Scientist: How does the starting nanobody sit on this YraN family protein from Moraxellaceae?

Target: MDTIRTPQQQLGDWAEQCATYHAQQQGFHLITQNYHCRGGELDLVLVKNQLLVFMEVKARSNQHYGLASEMLTASKQKKMMKAIQHFLQHYPEYANYDYRFDLFAIQFQYSTQNTINLLQQHRPIPYHYEWIEHAFLWQD

Starting design: DVQLQASGGGSVQAGGSLRLSCVASQNIPGLLGIGWYRQVPGSQRERVALILGDLTKYAGSVEGRFTISRDNAKNSIYLQMNNLKPEDSAVYYCRAQLNGYYWGQGTQVTVSS

A model of the two together, with the target as the first chain:
């Protein structure tokens, strides 16, 4: 139970809310958020029909013009796969669903501090995003 | 695009075994999800077995009888089917998951009693 969130945690929560909103606009439903197990974690677990989407959410400042999407490190990939295995064992109703691994990359127009200021003032936050389906490559 | 070629189907008596193979046409770094599906006429394809990273899943009807495996050096996926039953008769398809879903052509498995 977190009663006080750091500004960085608040921004991450907001980014996940953005990803959830856009997924809901595409007909997905949120099953769980910030799923944790020993040695693993998942940002969002979403469902549409018989498709489960495990979505990683990455937030970036406006410091770069290039692609907002990146490959996950081998370490992060292993942690995510461990959490997925734990999730599917704990929720056997999804055992026969298709699985997909997506990246929601969000890029804020303003600096991290200015974006946090807007968030705390409950003001609109300008952003761009890219939703990359099938975003992960499996490494050895 | 990834092209997959499935083979190894055939006719066998109940209780027998078959090994299906699926070969990718080219090296693909990071194939995440690889599976076998089957379809009888008039039904939708159902998943039989899946490798997803380090995770392996089987349909309940084949668990303990079928084994999915991969050989990355040969770009190949296998389905070892033991103790076959007439209910296993179907067209079997392999599927790879990369930047989308890619299907092999089907291979027919027929199990006679």
């Amino acid at each position: 139970m977190d009663t006080i969130r750091t500004p960085q945690q608040q921004l991450g929560d907001w980014a996940e809310q953005c990803a959830t909103y856009h997924a809901q606009q595409q007909g997905f439903h949120l099953i769980t958020q910030n799923y944790h197990c020993r040695g693993g974690e998942l940002d969002l677990v979403l469902v549409k029909n018989q498709l489960l989407v495990f979505m990683e959410v990455k937030a970036r400042s406006n410091q770069h013009y290039g692609l907002a999407s990146e490959m996950l490190t081998a370490s992060k990939q292993k942690k995510m796969m461990k959490a997925i295995q734990h999730f599917l064992q704990h929720y056997p109703e999804y055992a026969n669903y298709d699985y997909r691994f997506d990246l929601f990359a969000i890029q804020f127009q303003y600096s991290t501090q200015n974006t946090i200021n807007l968030l705390q003032q409950h003001r609109p936050i300008p952003y761009h995003y890219e939703w990359i389906e099938h975003a992960f490559l499996w490494q050895d | 695009d990834v092209q997959l070629q499935a083979s190894g189907g055939g006719s066998v008596q109940a209780g027998g075994s078959l090994r299906l193979s699926c070969v990718a046409s080219q090296n693909i770094p990071g194939l995440l999800g690889i599976g076998w599906y089957r379809q009888v006429p008039g039904s939708q394809r159902e998943r039989v077995a899946l490798i997803l990273g380090d995770l392996t899943k089987y349909a309940g009807s084949v668990e303990g009888r079928f084994t999915i495996s991969r050989d990355n050096a040969k770009n190949s996926i296998y389905l070892q089917m033991n103790n076959l039953k007439p209910e296993d008769s179907a067209v079997y398809y392999c599927r790879a998951q990369l930047n989308g879903y890619y299907w092999g052509q089907g291979t027919q498995v027929t199990v006679s009693s």

Colleague: It lies across the target's strand around Tyr99. Binder Leu50 and Leu52 pack against that tyrosine, Leu32 against target Phe101 and Trp138, and Leu55 against the helix at Gln85. Binder Arg95 forms a salt bridge with target Asp98, while Arg47 and Gln97 hydrogen-bond to the target's backbone. All structures and binding effects here are computed, not measured. Numbering is sequential along each chain, with no antibody scheme.

Scientist: What happens when the binder changes lysine 57 to methionine and asparagine 99 to phenylalanine?

Colleague: The design ranks far lower. Lys57 originally packs against target Ala95, and Asn99 grazes target His134. The variant has no reliable placement, so contacts cannot explain the drop.

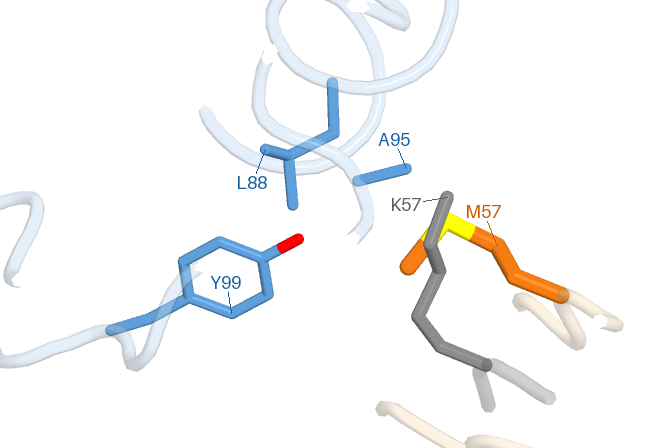
Lysine 57 to methionine near target Leu88, Ala95 and Tyr99, with the old side chain gray, the new orange and the target blue. The close-ups each come from a single predicted structure, whose polar contacts are dashed; the discussion ignores those that don't recur across predictions.

Scientist: And lysine 57 to methionine with isoleucine 34 to aspartate?

Colleague: That outperforms the start in silico and becomes the parent sequence. Met57 keeps the Ala95 contact without a charge, and Asp34 brushes target Tyr99, where isoleucine had no steady partner. Binder Leu52 and Leu55 gain packing on the target's Met81 and Leu88. This closer fit to the helix may outweigh losses elsewhere, including binder Tyr37's hydrogen bond to Asp98.

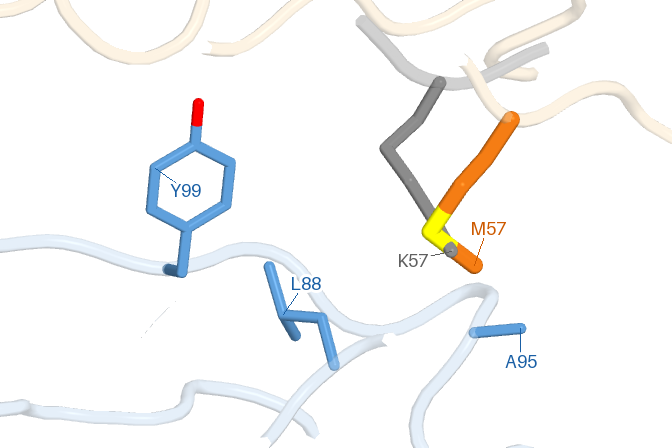
Lysine 57 to methionine beside target Leu88, Ala95 and Tyr99.

Scientist: What about glycine 33 to serine with leucine 98 to alanine?

Colleague: The calculation strongly disfavors them. Position 33 loses its backbone hydrogen bond to target Tyr99, and Ala98 gives up leucine's packing on target Trp138. Binder Tyr101 also loses its bond to the Tyr99 backbone, possibly loosening the hold on that strand.

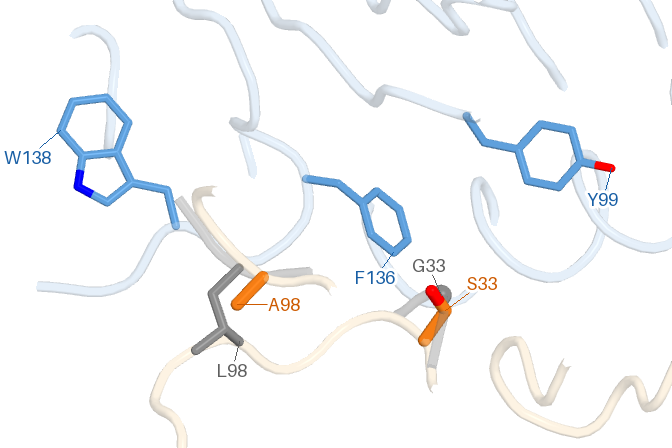
Leucine 98 to alanine and glycine 33 to serine, with target Tyr99, Phe136 and Trp138.

Scientist: Suppose it is glycine 33 to leucine and leucine 98 to glycine?

Colleague: This design ranks higher and is the new parent sequence. Positions 33 and 98 lose the same contacts, so those are apparently dispensable. Here binder Tyr101 keeps its bond, Gln97 gains one to target Tyr99, and Asp54 replaces Leu52 in bonding through its backbone to target Gln85. The benefit may be indirect, since Leu33 has no steady contact and Gly98 only skims the target.

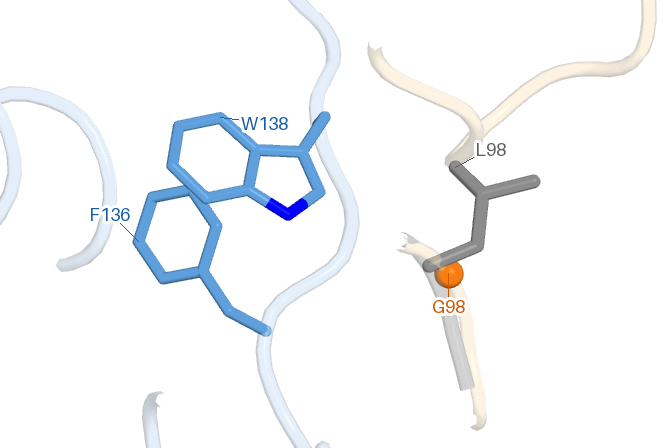
Leucine 98 to glycine near target Phe136 and Trp138.

Scientist: How do aspartate 34 to asparagine and leucine 52 to phenylalanine fare?

Colleague: They are far inferior by the score, with no dependable pose. In the parent sequence, Asp34 hydrogen-bonds to target Tyr99, and Leu52 nestles among target Met81, Gln85, Tyr99 and Trp138. A ring might crowd that space, and asparagine might accept the bond less well.

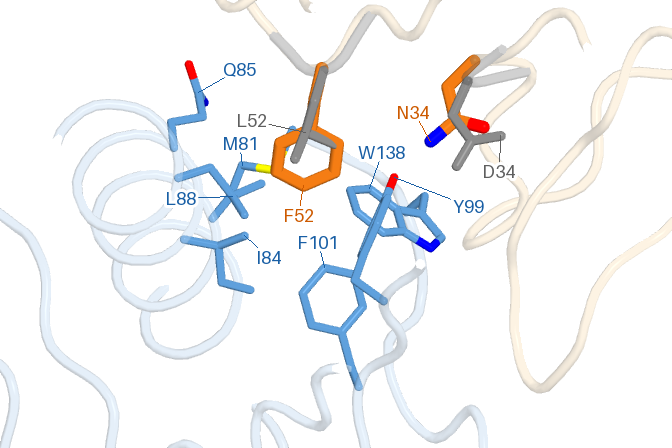
Leucine 52 to phenylalanine and aspartate 34 to asparagine, overlaid on the earlier pose near target Met81, Tyr99 and Trp138.

Scientist: Glycine 53 to aspartate with methionine 57 to tyrosine?

Colleague: The pair is computed to be very unfavorable. Asp53, like glycine, hardly meets target Gln85. Tyr57 keeps Ala95 and reaches target Leu88, but binder Leu55 loses Leu88 and Asp54 loses its Gln85 bond. The ring may displace a useful neighbor.

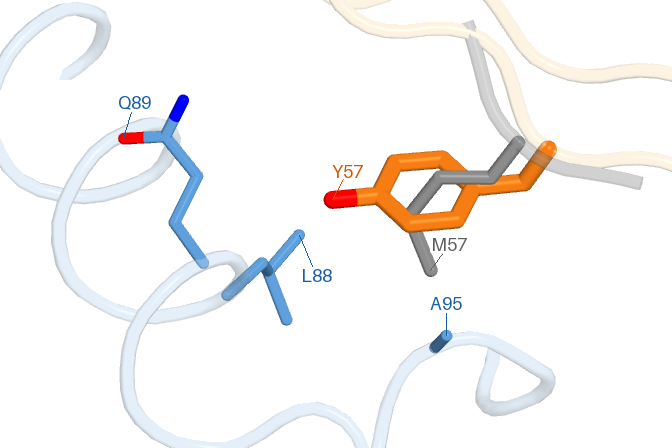
Methionine 57 to tyrosine beside target Leu88, Gln89 and Ala95.

Scientist: What comes of leucine 31 to aspartate and glycine 53 to serine?

Colleague: They underperform badly in silico, leaving the pose uncertain. Leu31 and Gly53 only graze target Trp138 and Gln85, respectively, so lost contacts explain little. The binder's loop shapes might suffer instead.

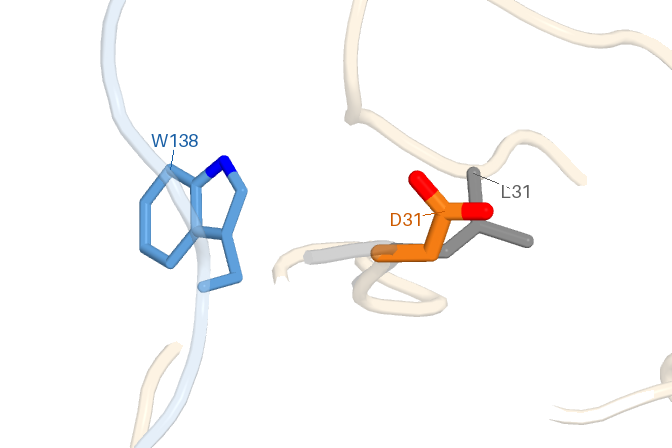
Leucine 31 to aspartate, overlaid on the earlier pose near target Trp138.

Scientist: And aspartate 54 to threonine with asparagine 99 to isoleucine?

Colleague: That design ranks much lower and finds no convincing position. Asn99 has little contact to lose, while Asp54 bonds to target Gln85 through its backbone. Threonine branches close to the backbone and could disturb that geometry.

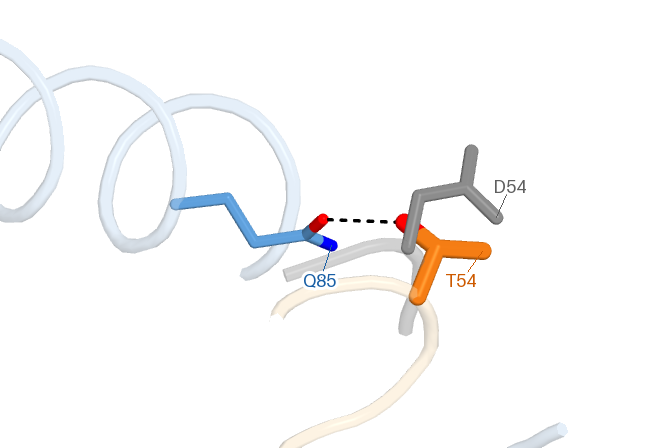
Aspartate 54 to threonine near target Gln85.

Scientist: What about leucine 32 to asparagine and tyrosine 101 to arginine?

Colleague: Both together are heavily disfavored by the calculation, with no trustworthy pose. Leu32 normally covers target Trp138, while Tyr101 packs on target His134 and bonds to the Tyr99 backbone. Polar replacements plausibly suit those ring surfaces poorly.

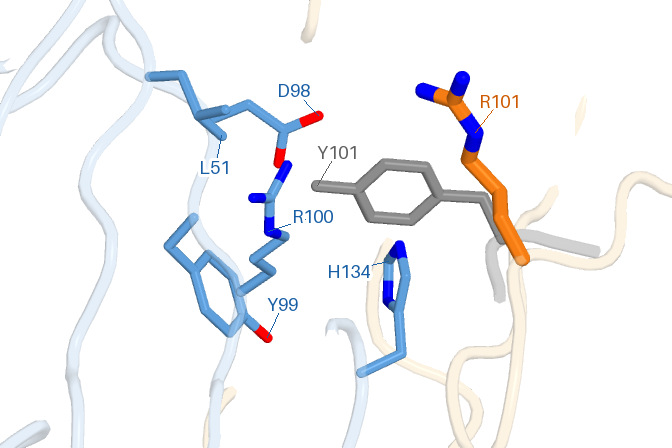
Tyrosine 101 to arginine, overlaid on the earlier pose near target Asp98, Tyr99, Arg100 and His134.

Scientist: Leucine 52 to methionine with leucine 55 to glutamine?

Colleague: The result is markedly inferior by the score, and its placement is unresolved. Both leucines face the target's helix, with Leu55 against Gln85, Leu88 and Gln89. Flexible methionine and polar glutamine may cover it less snugly.

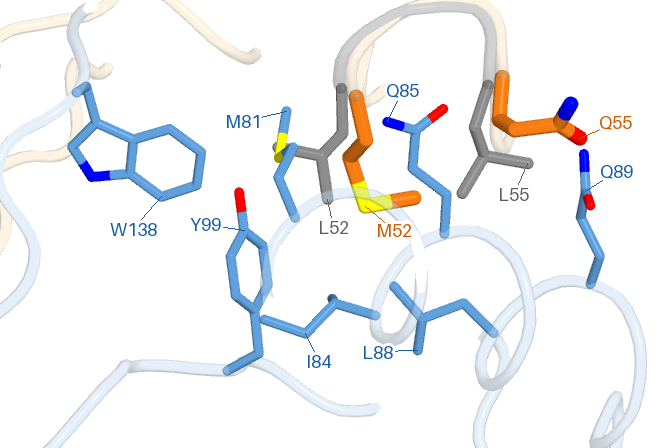
Leucine 52 to methionine and leucine 55 to glutamine, overlaid on the earlier pose near target Met81, Gln85 and Leu88.

Scientist: How about aspartate 54 to tyrosine and glycine 100 to tyrosine?

Colleague: These rank far lower, without a credible pose. Asp54 supplies the Gln85 bond, and Gly100 lies just at target His134. Bulky rings might distort either binder loop.

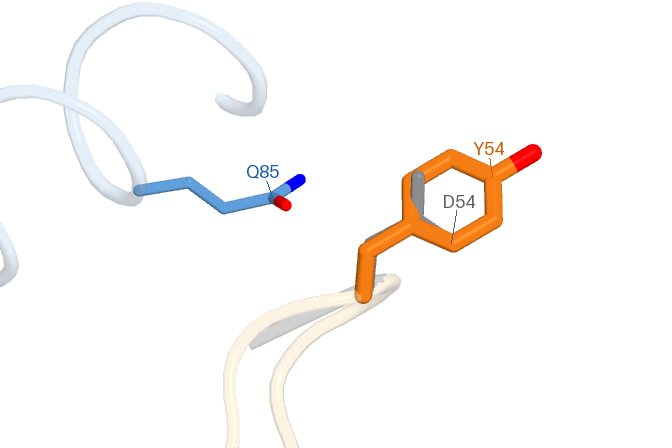
Aspartate 54 to tyrosine, overlaid on the earlier pose near target Gln85.

Scientist: And leucine 50 to isoleucine with tyrosine 101 to tryptophan?

Colleague: The design ranks about level, so the parent sequence stays. Ile50 still packs on target Tyr99. Trp101 preserves tyrosine's contacts and adds target Leu51 and Asp98, but binder Leu52 loses its Gln85 packing and Gln97 loses a hydrogen bond. Gains and losses may cancel.

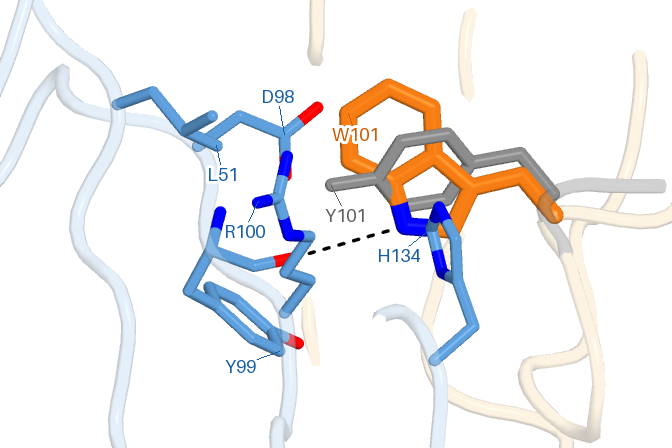
Tyrosine 101 to tryptophan among target Leu51, Asp98, Tyr99 and His134.

Scientist: What follows from glycine 53 to tyrosine and arginine 95 to serine?

Colleague: They are computed to be highly unfavorable, and no firm pose emerges. Serine cannot reproduce Arg95's salt bridge to target Asp98, a plausible cost, though the new bulk near target Gln85 could also matter.

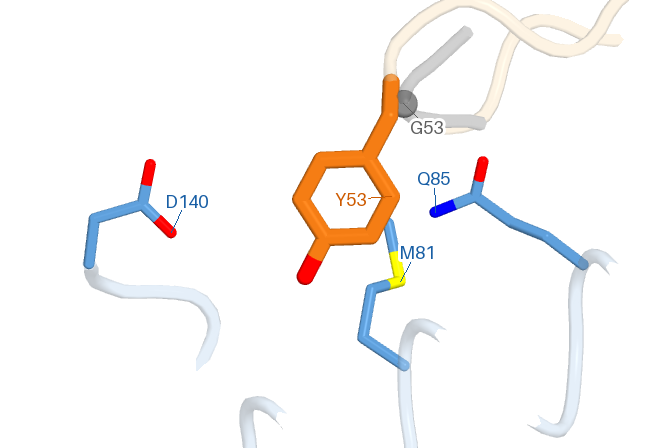
Glycine 53 to tyrosine, overlaid on the earlier pose near target Met81, Gln85 and Asp140.

Scientist: Glycine 53 to glutamine with glycine 100 to glutamate?

Colleague: This underperforms in silico. Binder Gln53 and Leu55 gain backbone hydrogen bonds to target Gln85, and Glu100 remains marginal at His134, so contacts don't explain it. Glycine's backbone freedom may be worth more.

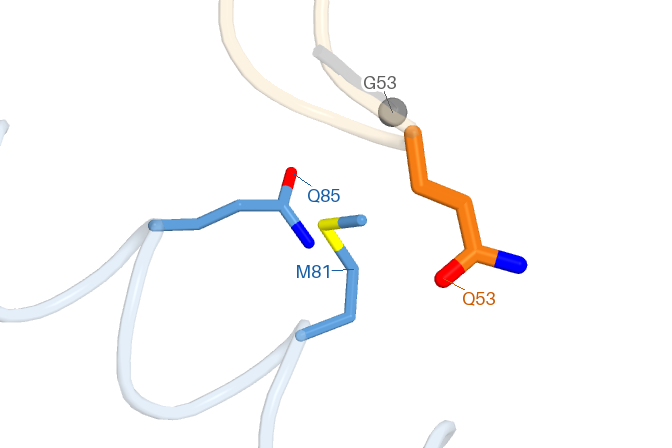
Glycine 53 to glutamine beside target Met81 and Gln85.

Scientist: What about leucine 52 to asparagine and tyrosine 101 to phenylalanine?

Colleague: The calculation disfavors them sharply and gives no secure pose. Asparagine puts a polar group by target Met81 and Trp138, while phenylalanine lacks the side-chain donor that could bond to the target's Tyr99 backbone. Either could hurt.

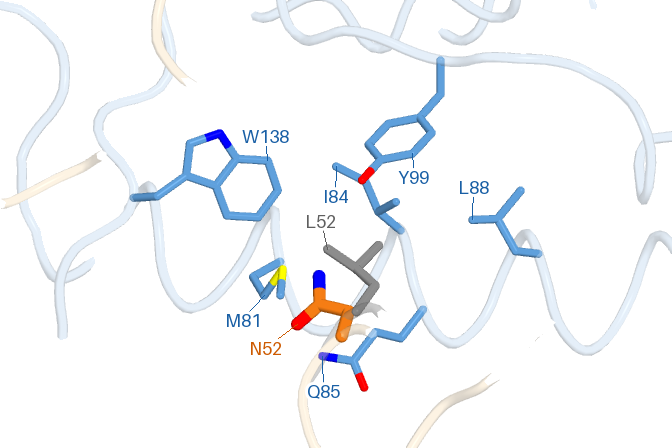
Leucine 52 to asparagine, overlaid on the earlier pose near target Met81, Tyr99 and Trp138.

Scientist: And leucine 50 to asparagine with leucine 55 to aspartate?

Colleague: That design is much inferior by the score and has no settled placement. The leucines cover target Tyr99 and Leu88, respectively, and burying polar groups there would probably be costly.

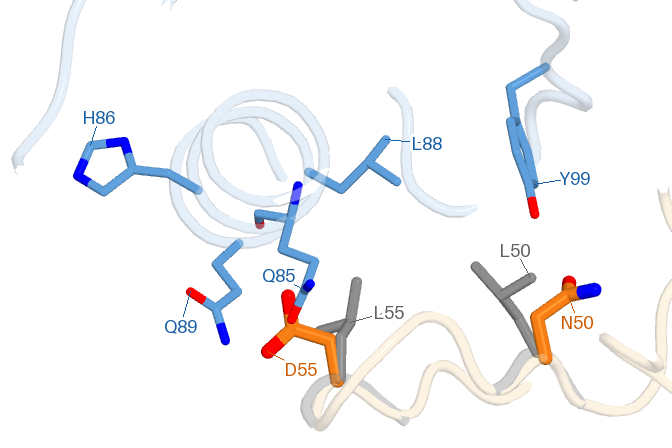
Leucine 55 to aspartate and leucine 50 to asparagine, overlaid on the earlier pose near target Gln85, Leu88 and Tyr99.

Scientist: How do leucine 50 to isoleucine and asparagine 99 to phenylalanine fare?

Colleague: They outperform the parent sequence in silico and carry forward. Ile50 keeps target Tyr99, while Phe99 packs on target Ala135, Phe136 and Leu137, where asparagine merely grazed His134. That hydrophobic contact is the likelier contributor, though neither substitution appears alone. Phe99 also occurs in the first design, which ranks far lower, so its value seems to depend on the surrounding sequence.

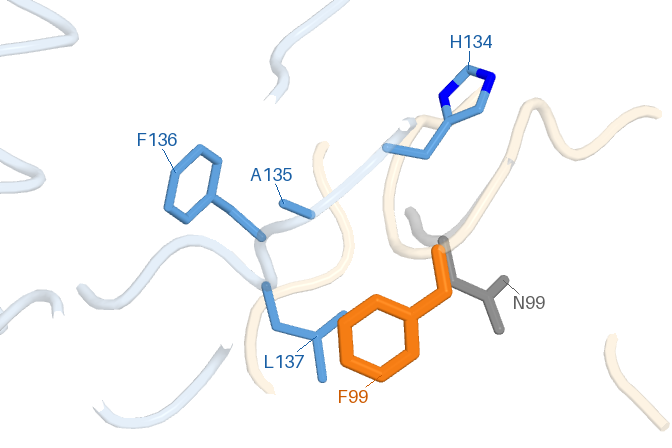
Asparagine 99 to phenylalanine beside target His134, Ala135, Phe136 and Leu137.

Scientist: Leucine 55 to serine with glutamine 97 to lysine?

Colleague: The pair ranks far lower, with no reliable pose. Serine offers little to the helix that Leu55 covers. Gln97 bonds to the target's Tyr99 backbone and packs on Phe101, and lysine may be unable to match that fit.

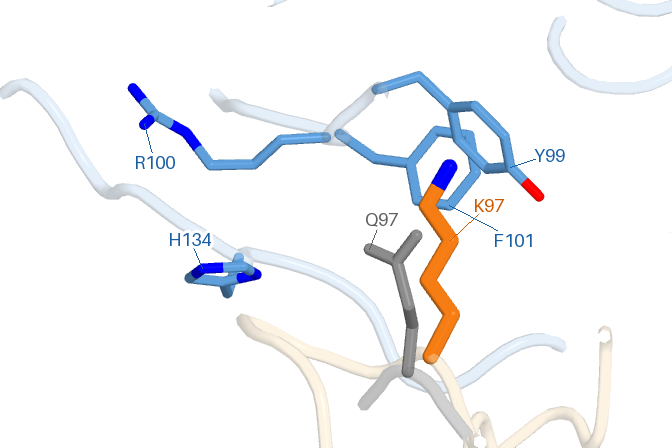
Glutamine 97 to lysine, overlaid on the earlier pose near target Tyr99, Arg100, Phe101 and His134.

Scientist: Which design comes out best overall?

Colleague: The one carrying Leu33, Asp34, Ile50, Met57, Gly98 and Phe99. It ranks far higher than the start, with a confidently predicted interface.

Final design: DVQLQASGGGSVQAGGSLRLSCVASQNIPGLLLDGWYRQVPGSQRERVAIILGDLTMYAGSVEGRFTISRDNAKNSIYLQMNNLKPEDSAVYYCRAQGFGYYWGQGTQVTVSS

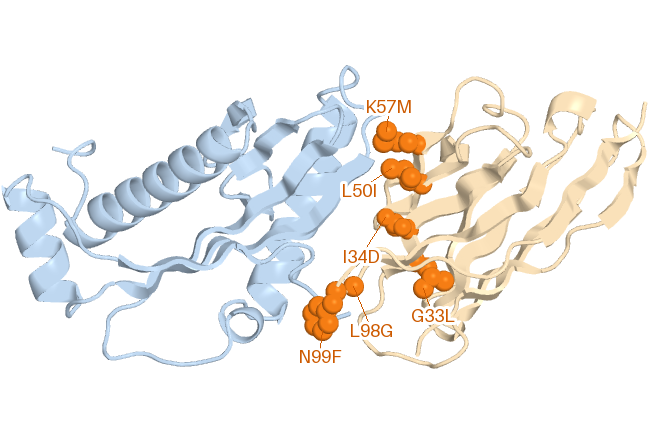
The final complex, with the target pale blue, the binder pale orange and side chains that differ from the start as orange spheres.

Scientist: What does this target want from a binder?

Colleague: The predictions favor a hydrophobic cover around a polar core. Binder Leu32, Ile50 and Leu52 meet the target's Met81, Tyr99, Phe101 and Trp138. Leu55 lies on the helix, Met57 on Ala95, and Phe99 on the Ala135 to Leu137 loop. Binder Arg95 pairs with target Asp98, Asp34 bonds to Tyr99, and Arg47, Gln97 and Tyr101 bond to the target's backbone, with tryptophan also tolerated at 101.

They disfavor designs with polar residues at binder positions 32, 50, 52 or 55, or with replacements for Gly53, Asp54, Arg95 or Gly100. Since the substitutions come in pairs, each single-position preference remains an inference.